# Editing a nanobody against FtsZ

## The starting design

The starting design was a 113-residue nanobody (VHH) modelled against the cell division protein FtsZ from Arcobacteraceae, possibly a single domain of it. Every structure and binding outcome here came from computation, not experiment.

Target sequence: MKSYIEVNDEDYKYILAKGGRIERILLTFSKDDIADVVFKPIMNDLKQAKGVLINFIIPNEHLNIGDLEKFMIKINEIVPIDTVIIFGVYYDDLKVETFKCDMIISGLPEN

Starting binder sequence: DVQLVESGGGLVQPGGSLRLSCAASESSFRWPNLAWYRQGPGEQRELVAVIRSFGIVKYADSVKGRFTISRDNAKNMVYLLMSNLRPEDTAVYYCNRPEENPWGQGTQVTVSS

Predicted structure:
Amino acid sequence: MKSYIEVNDEDYKYILAKGGRIERILLTFSKDDIADVVFKPIMNDLKQAKGVLINFIIPNEHLNIGDLEKFMIKINEIVPIDTVIIFGVYYDDLKVETFKCDMIISGLPEN
Amino acid sequence: DVQLVESGGGLVQPGGSLRLSCAASESSFRWPNLAWYRQGPGEQRELVAVIRSFGIVKYADSVKGRFTISRDNAKNMVYLLMSNLRPEDTAVYYCNRPEENPWGQGTQVTVSS
């Protein structure tokens, strides 16, 4: 899988070093749909996160960094000021009409 | 990895302005989260502003509307423009990745008549 922005091992170490409970989730969204329904399942976790690592998976032919910016603005509004957010951007050689993000959320309190 | 050096502090009257600078040793967008912290006399270090990917910023409530964080990637610089300064803004100001060690020497800001 070809990357536009690569997340390396040190980035993973940094996010995982936040400790606590760690959740991983795959979200799928359209470039035009950043509605609350996409974030609702993870809203409470994001509000308590110390680290968020996001790998975006996007179609080769339709890179629009502005669509990713909208997603990142929403995350920034939800997370605490001291939350570390790291992201990567990877192309999908199979044409995909939607965007995916593979998200790791760390530093969560115990259930 | 990246060395961060703070500068621009000084003595200023209440209501005044200062611009702090943070110089990075290399041009790298691999630092998507850079922050300004401050530590007042006898206080714990607190985060006051963060700049994230796409230039997205967030501020502590105590400085919102008065401080502006910005980044100039061409010069490997991050800035903190502080306006309408108050005596309680007196502190040593530090630039770092959120909760990353080690810390630099910082730059002293003193707001006093």

Numbering runs sequentially along each chain, without an antibody scheme. The binder's CDR2 lay across a target helix (I65 to I78), the following loop (V79 to T83) and a strand (V84 to F87). CDR1 met that strand and the target's N-terminal region, CDR3 sat by target Y14 and V84, and framework L47 rested on target I81 and D82.

Each trial edited the best design so far, the incumbent, and was compared with it.

## Trial 1: R52H, S53T and F54Y

Together, R52H, S53T and F54Y were predicted to reduce affinity greatly. In CDR2, R52 had hydrogen-bonded to target N76 and the loop backbone, S53 had touched target F87, and F54 had nestled among target I65, L68, E69, M72 and F87. The variant had no reliable pose, and no edit could be singled out.

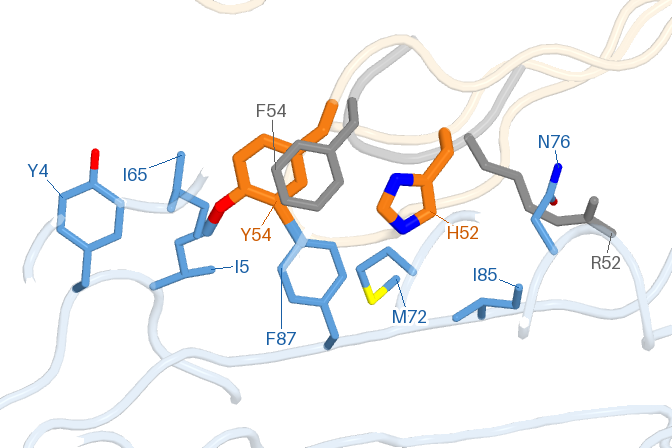
R52H and F54Y near target M72, N76, I85 and F87, with old side chains gray, new ones orange and target residues blue. These views use one predicted model apiece and draw its polar contacts as dashes; some don't hold up in repeat predictions, and the text doesn't count them.

## Trial 2: K58Y and R97I

The K58Y, R97I form was modelled as gripping far less tightly. K58, in CDR2, had hydrogen-bonded to the backbone of target N76 and V79 and lain against I81, while CDR3's R97 only grazed target Y14. No dependable pose emerged, perhaps because tyrosine could not replace lysine's flexible, amine-tipped chain.

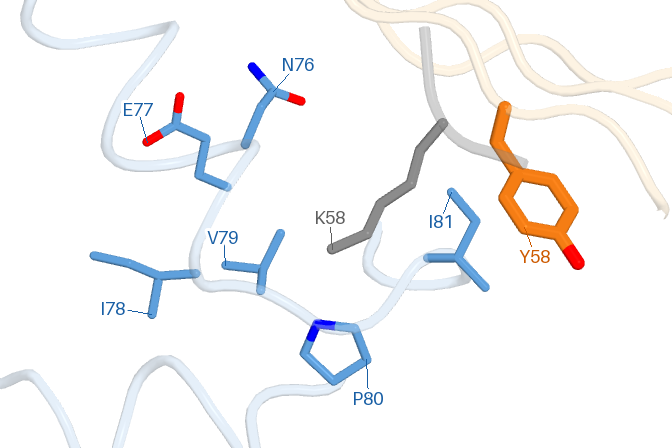
K58Y beside target N76, V79 and I81.

## Trial 3: R52W

For R52W, binding was expected to be much weaker than the incumbent's. Arginine had reached target N76 and the backbone of P80, I81 and T83 while leaning on I85. Tryptophan, rigid and poorer in hydrogen-bond donors, probably could not sustain that network, and the binder's placement became uncertain.

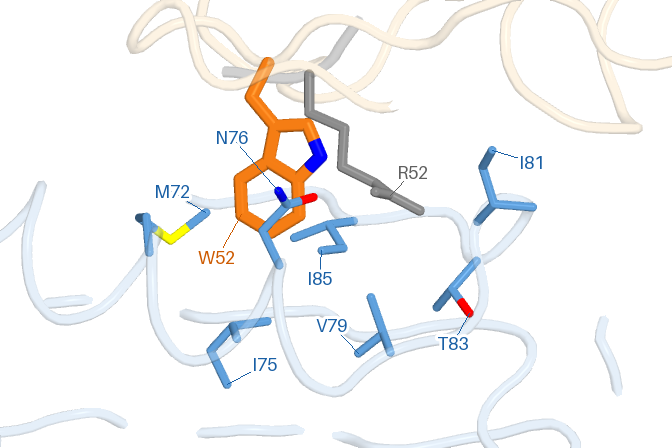
R52W among target N76, I81, T83 and I85.

## Trial 4: F54R

Applied to the incumbent, F54R strongly disfavored predicted binding. Phenylalanine had occupied a largely hydrophobic patch between the target's helix and strand. No convincing pose remained, plausibly because burying a charge there is costly, even with target E69 nearby.

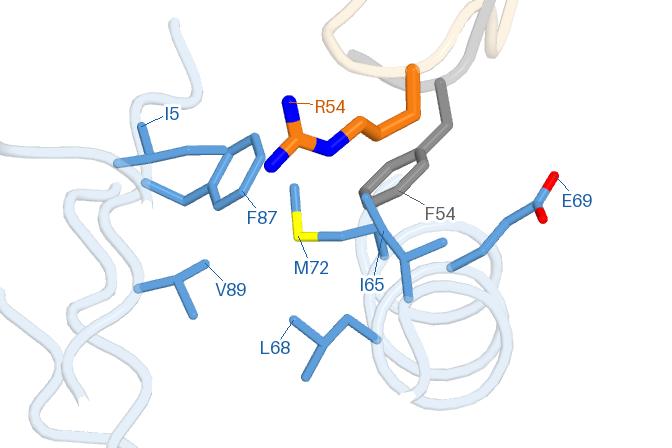
F54R laid onto the earlier design's pose, near target I65, L68, E69, M72 and F87.

## Trial 5: N33Y, R52K and F54L

Carrying N33Y, R52K and F54L, the binder was severely impaired in predicted binding. N33, in CDR1, had contacted target V84 and I85 and hydrogen-bonded to the I85 backbone. Lysine kept position 52 positive and leucine kept position 54 hydrophobic, yet the combination could not be placed reliably.

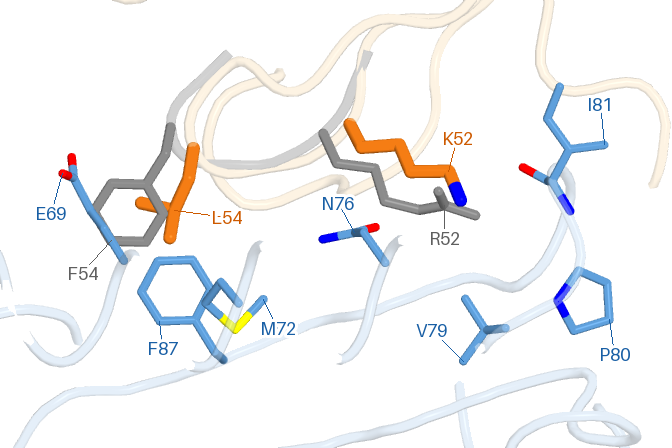
R52K and F54L near target M72, N76, I81 and F87.

## Trial 6: F54H and K58V

The computed verdict on F54H with K58V was highly detrimental. Histidine put a smaller, more polar ring where F54 had met the hydrophobic patch, and valine removed K58's means of bonding to the target backbone. Either could explain the lack of a settled pose.

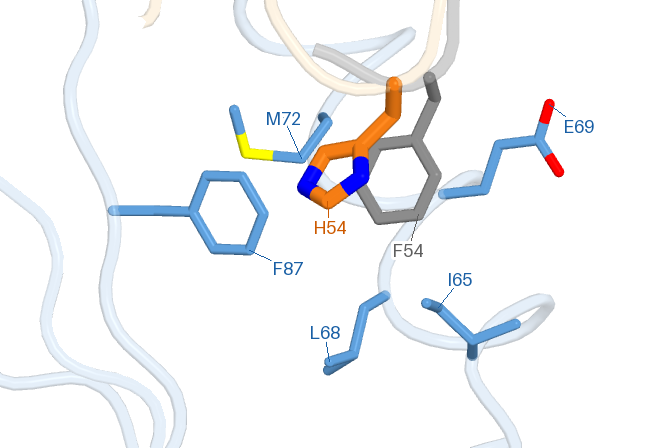
F54H laid onto the earlier design's pose, near target L68, M72 and F87.

## Trial 7: V57Y and P98L

V57Y with P98L was predicted to enhance affinity, and this variant became the incumbent. Position 57, in CDR2, kept its backbone hydrogen bond to target N76. In CDR3, L98 gave up proline's backbone bond to target Y14 but rested against D82 as well as V84. That broader packing may have outweighed the losses, which included R52's bond to target P80, though neither edit was tried alone.

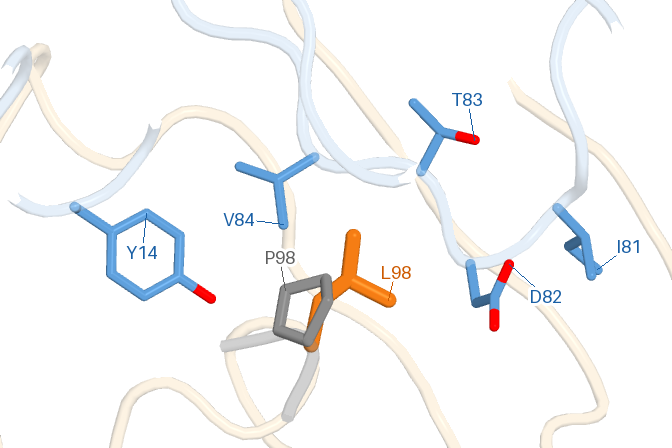
P98L beside target Y14, D82 and V84.

## Trial 8: R30I and K58L

The R30I, K58L form was expected to hold the target far less tightly. Hydrophobic side chains replaced both CDR1's R30, which had formed a salt bridge with target D11, and K58, which had bonded to the target backbone at the helix's end. No trustworthy pose resulted.

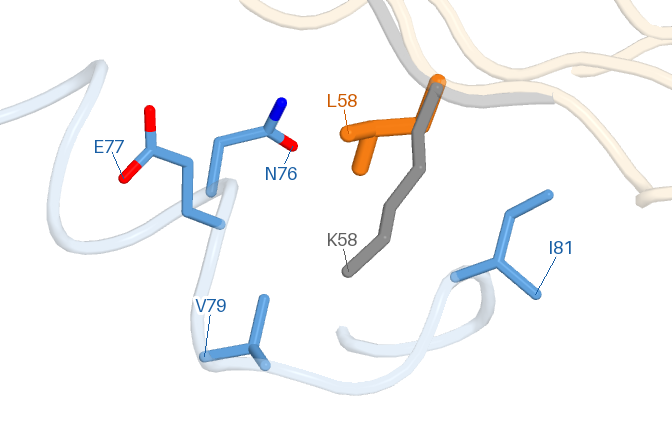
K58L laid onto the earlier design's pose, near target N76, V79 and I81.

## Trial 9: R30K, I56V and L98H

With R30K, I56V and L98H, predicted binding was much weaker than the incumbent's. K30 kept the salt bridge to target D11 and bonded to the E6 backbone, while H98 traded target D82 for Y14. In CDR2, I56 had covered target M72, I73 and N76, but the shorter valine reached only N76. Lost helix packing was a plausible cause, though not an isolated one.

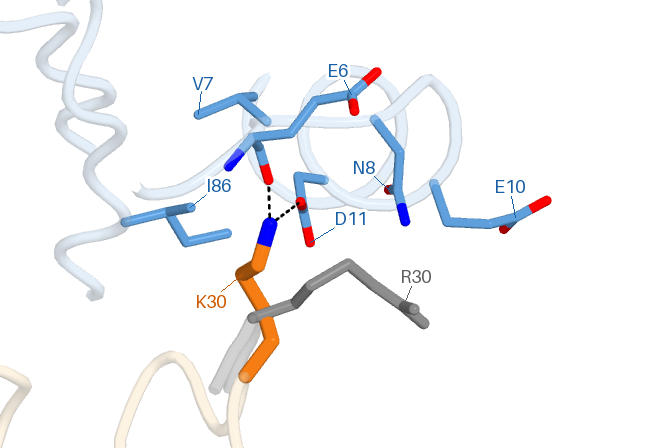
R30K near target E6, N8 and D11.

## Trial 10: N33Q

On this incumbent, N33Q disfavored predicted binding. Glutamine, longer by a methylene, kept asparagine's contacts with target V84 and I85, including the hydrogen bond. Binder R30 and W31 even gained contacts with target F87 and I86, respectively, so the contacts did not explain the decline.

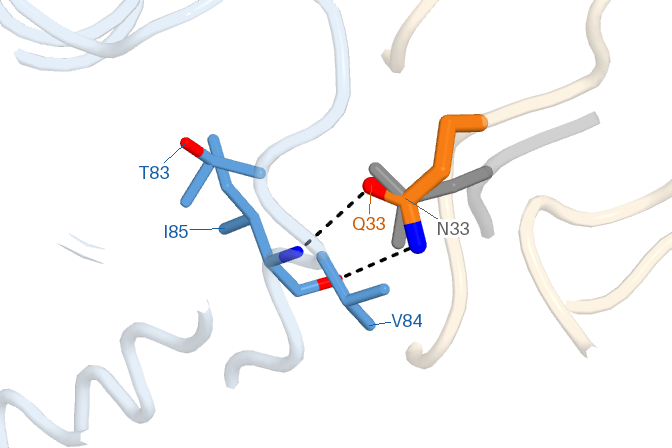
N33Q beside target T83, V84 and I85.

## Trial 11: F29M, I56A and K58E

Bearing F29M, I56A and K58E, the binder was badly impaired in modelled binding and had no well-defined pose. CDR1's F29 had rested on target I5. Alanine removed most of the side chain covering the target helix, and glutamate put a negative charge where lysine had donated hydrogen bonds to the target backbone. Any of these might have contributed.

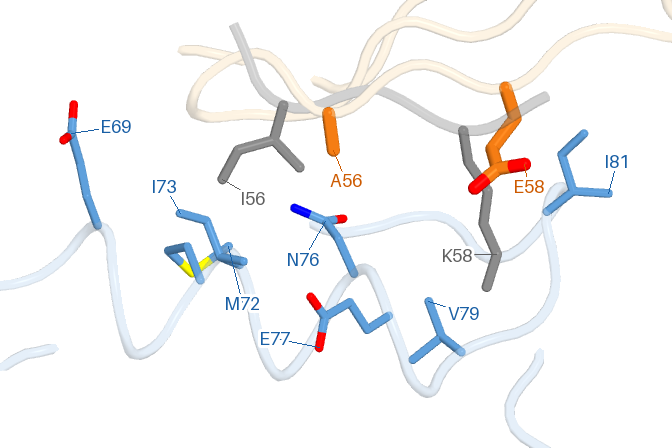
K58E and I56A near target M72, I73, N76, V79 and I81.

## Trial 12: R30H and R52I

R30H with R52I was computed to be very detrimental. R30 had paired with target D11, and R52 had bonded to target N76, I81 and T83. Histidine is mostly uncharged, and isoleucine's side chain cannot hydrogen-bond. The unresolved pose echoed earlier variants lacking R52.

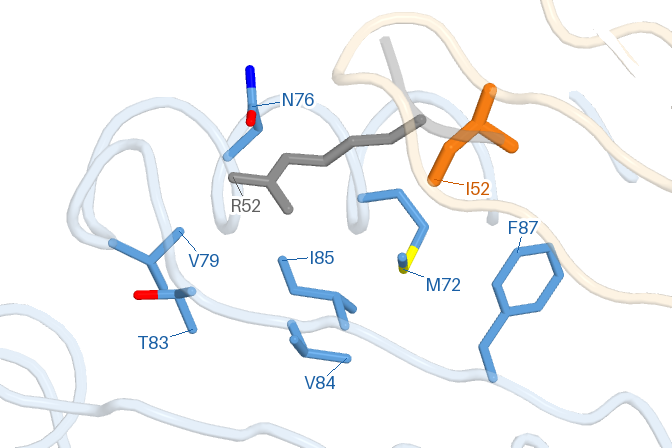
R52I among target N76, T83 and I85.

## Trial 13: R52H

R52H alone was predicted to reduce affinity sharply. Again no credible pose was found, so this edit could do the damage without its trial 1 companions. Histidine can donate hydrogen bonds but was probably too short to span target N76 and the loop backbone.

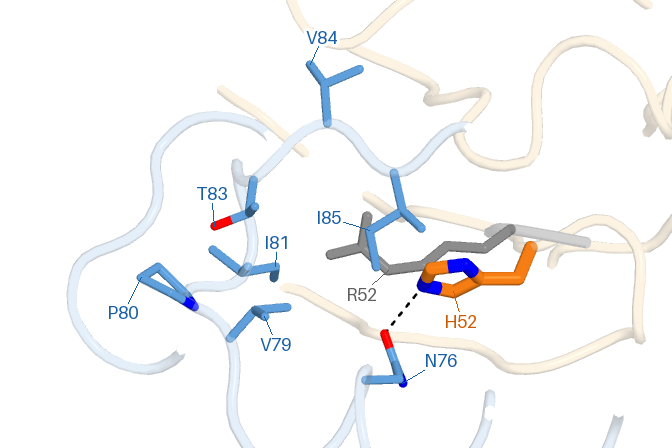
R52H near target N76, I81, T83 and I85.

## Trial 14: F29S, E99G and E100A

The F29S, E99G, E100A form was modelled as gripping much less tightly. S29 lost phenylalanine's contact with target I5. In CDR3, G99 lost glutamate's faint touch on target Y14, and A100 only brushed that ring, which E100 had lain against. Binder Y57's bond to target N76 also disappeared. Shrinking several side chains together may have loosened the interface's edges.

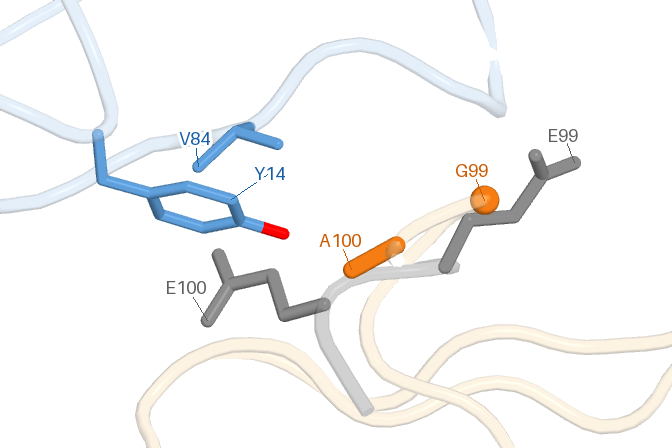
E100A and E99G near target Y14 and V84.

## Trial 15: I56L

For I56L, binding was expected to be stronger, making this the new incumbent. Leucine covered target M72, I73 and N76 just as isoleucine had, and binder R52 regained its bond to the target's P80 backbone. Branching farther from the main chain may have let leucine settle better against the helix.

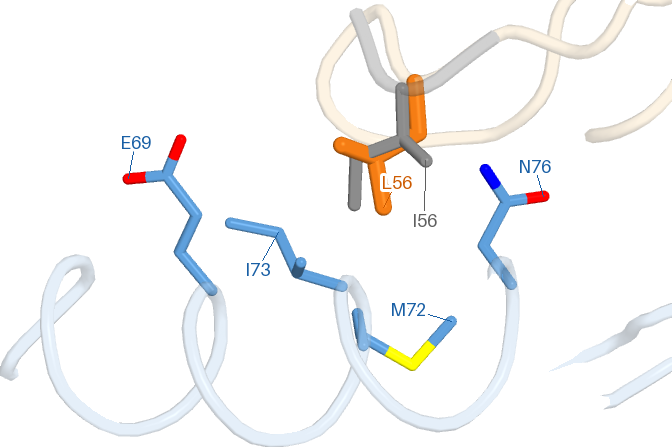
I56L against target M72, I73 and N76.

## Trial 16: N33Q

Applied to the L56 incumbent, N33Q was about neutral for predicted binding and was not kept. Glutamine retained the bond to the target's I85 backbone but shifted its packing from V84 to I85, and binder V50 gained contact with target I81. The contrast with trial 10 suggested that this edit depended on its background.

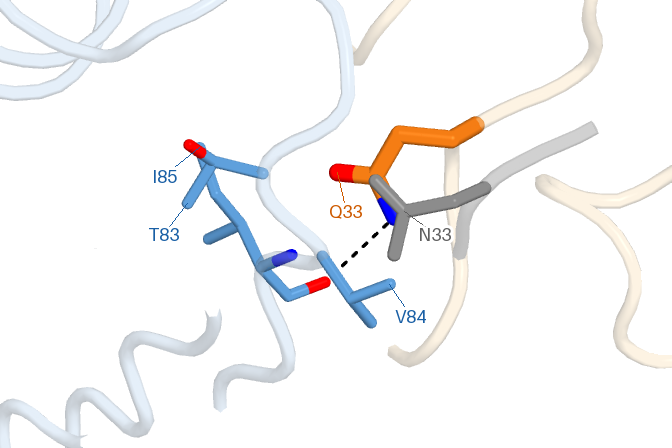
N33Q next to target V84 and I85.

## Trial 17: P32F

Carrying P32F, the binder was impaired in predicted binding. This CDR1 proline had rested on target I86, whereas phenylalanine found no lasting partner. Binder W31 gained contacts with target I5 and F87, and V50 with I81, apparently without compensating. Proline may have helped shape the loop.

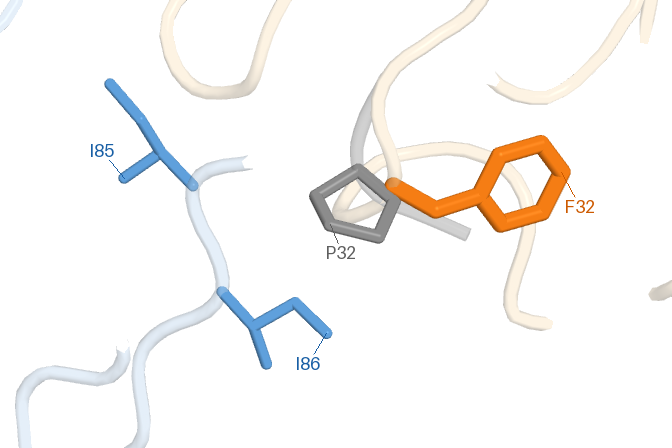
P32F near target I85 and I86.

## Trial 18: R30E, N33Q and Y57V

The computed verdict on R30E, N33Q and Y57V was beneficial, and the variant became the incumbent. E30 gave up the salt bridge to target D11 and made no stable contact, so that bridge was evidently dispensable here. Q33 kept its hydrogen bond and contacted both target V84 and I85, while binder V50 met target I81. Restoring V57 preserved the backbone bond to target N76. No single edit could be credited.

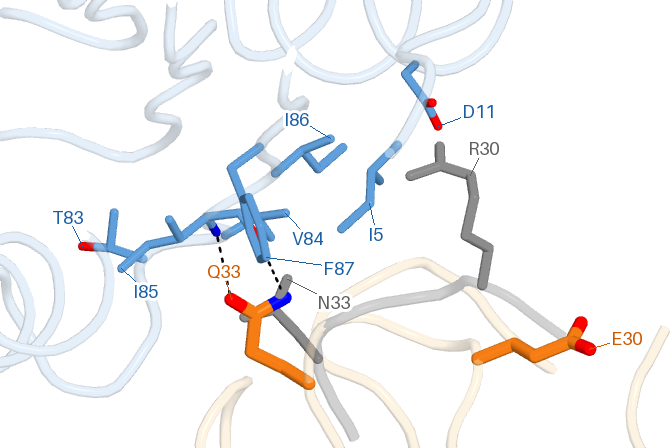
N33Q and R30E near target D11, V84, I85 and F87.

## The final design

The trial 18 variant was the best overall, with a confidently modelled interface and far better predicted binding than the start. It carried R30E, N33Q, I56L and P98L.

Final binder sequence: DVQLVESGGGLVQPGGSLRLSCAASESSFEWPQLAWYRQGPGEQRELVAVIRSFGLVKYADSVKGRFTISRDNAKNMVYLLMSNLRPEDTAVYYCNRLEENPWGQGTQVTVSS

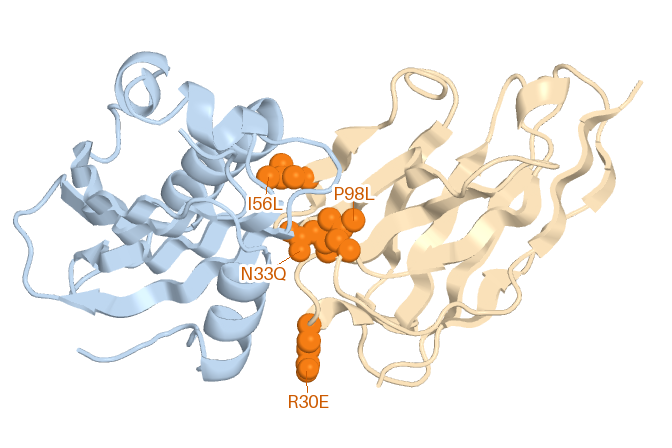
The final complex, with the target pale blue, the binder pale orange and side chains differing from the start as orange spheres.

## What this target wants

The predictions favored an interface centered on CDR2. They favored arginine at binder position 52 to bridge target N76 and the loop backbone, phenylalanine at 54 for the hydrophobic patch, and leucine at 56 against target M72 and I73. Lysine at 58 suited the backbone at the helix's end, although its replacements were never tried alone.

Around that core, the best design used proline at binder position 32, an amide at 33 bonding to target I85, leucine at 98 against target D82 and V84, and backbone bonds from 98 to 100 to target Y14. Position 57 bonded through its backbone with either valine or tyrosine, and position 30 did not require a positive charge.

The predictions argued against replacing R52, putting arginine at 54 or exchanging P32 for phenylalanine. More tentatively, since these edits came in groups, they disfavored replacing K58, shortening position 56, or trimming F29, E99 and E100 together.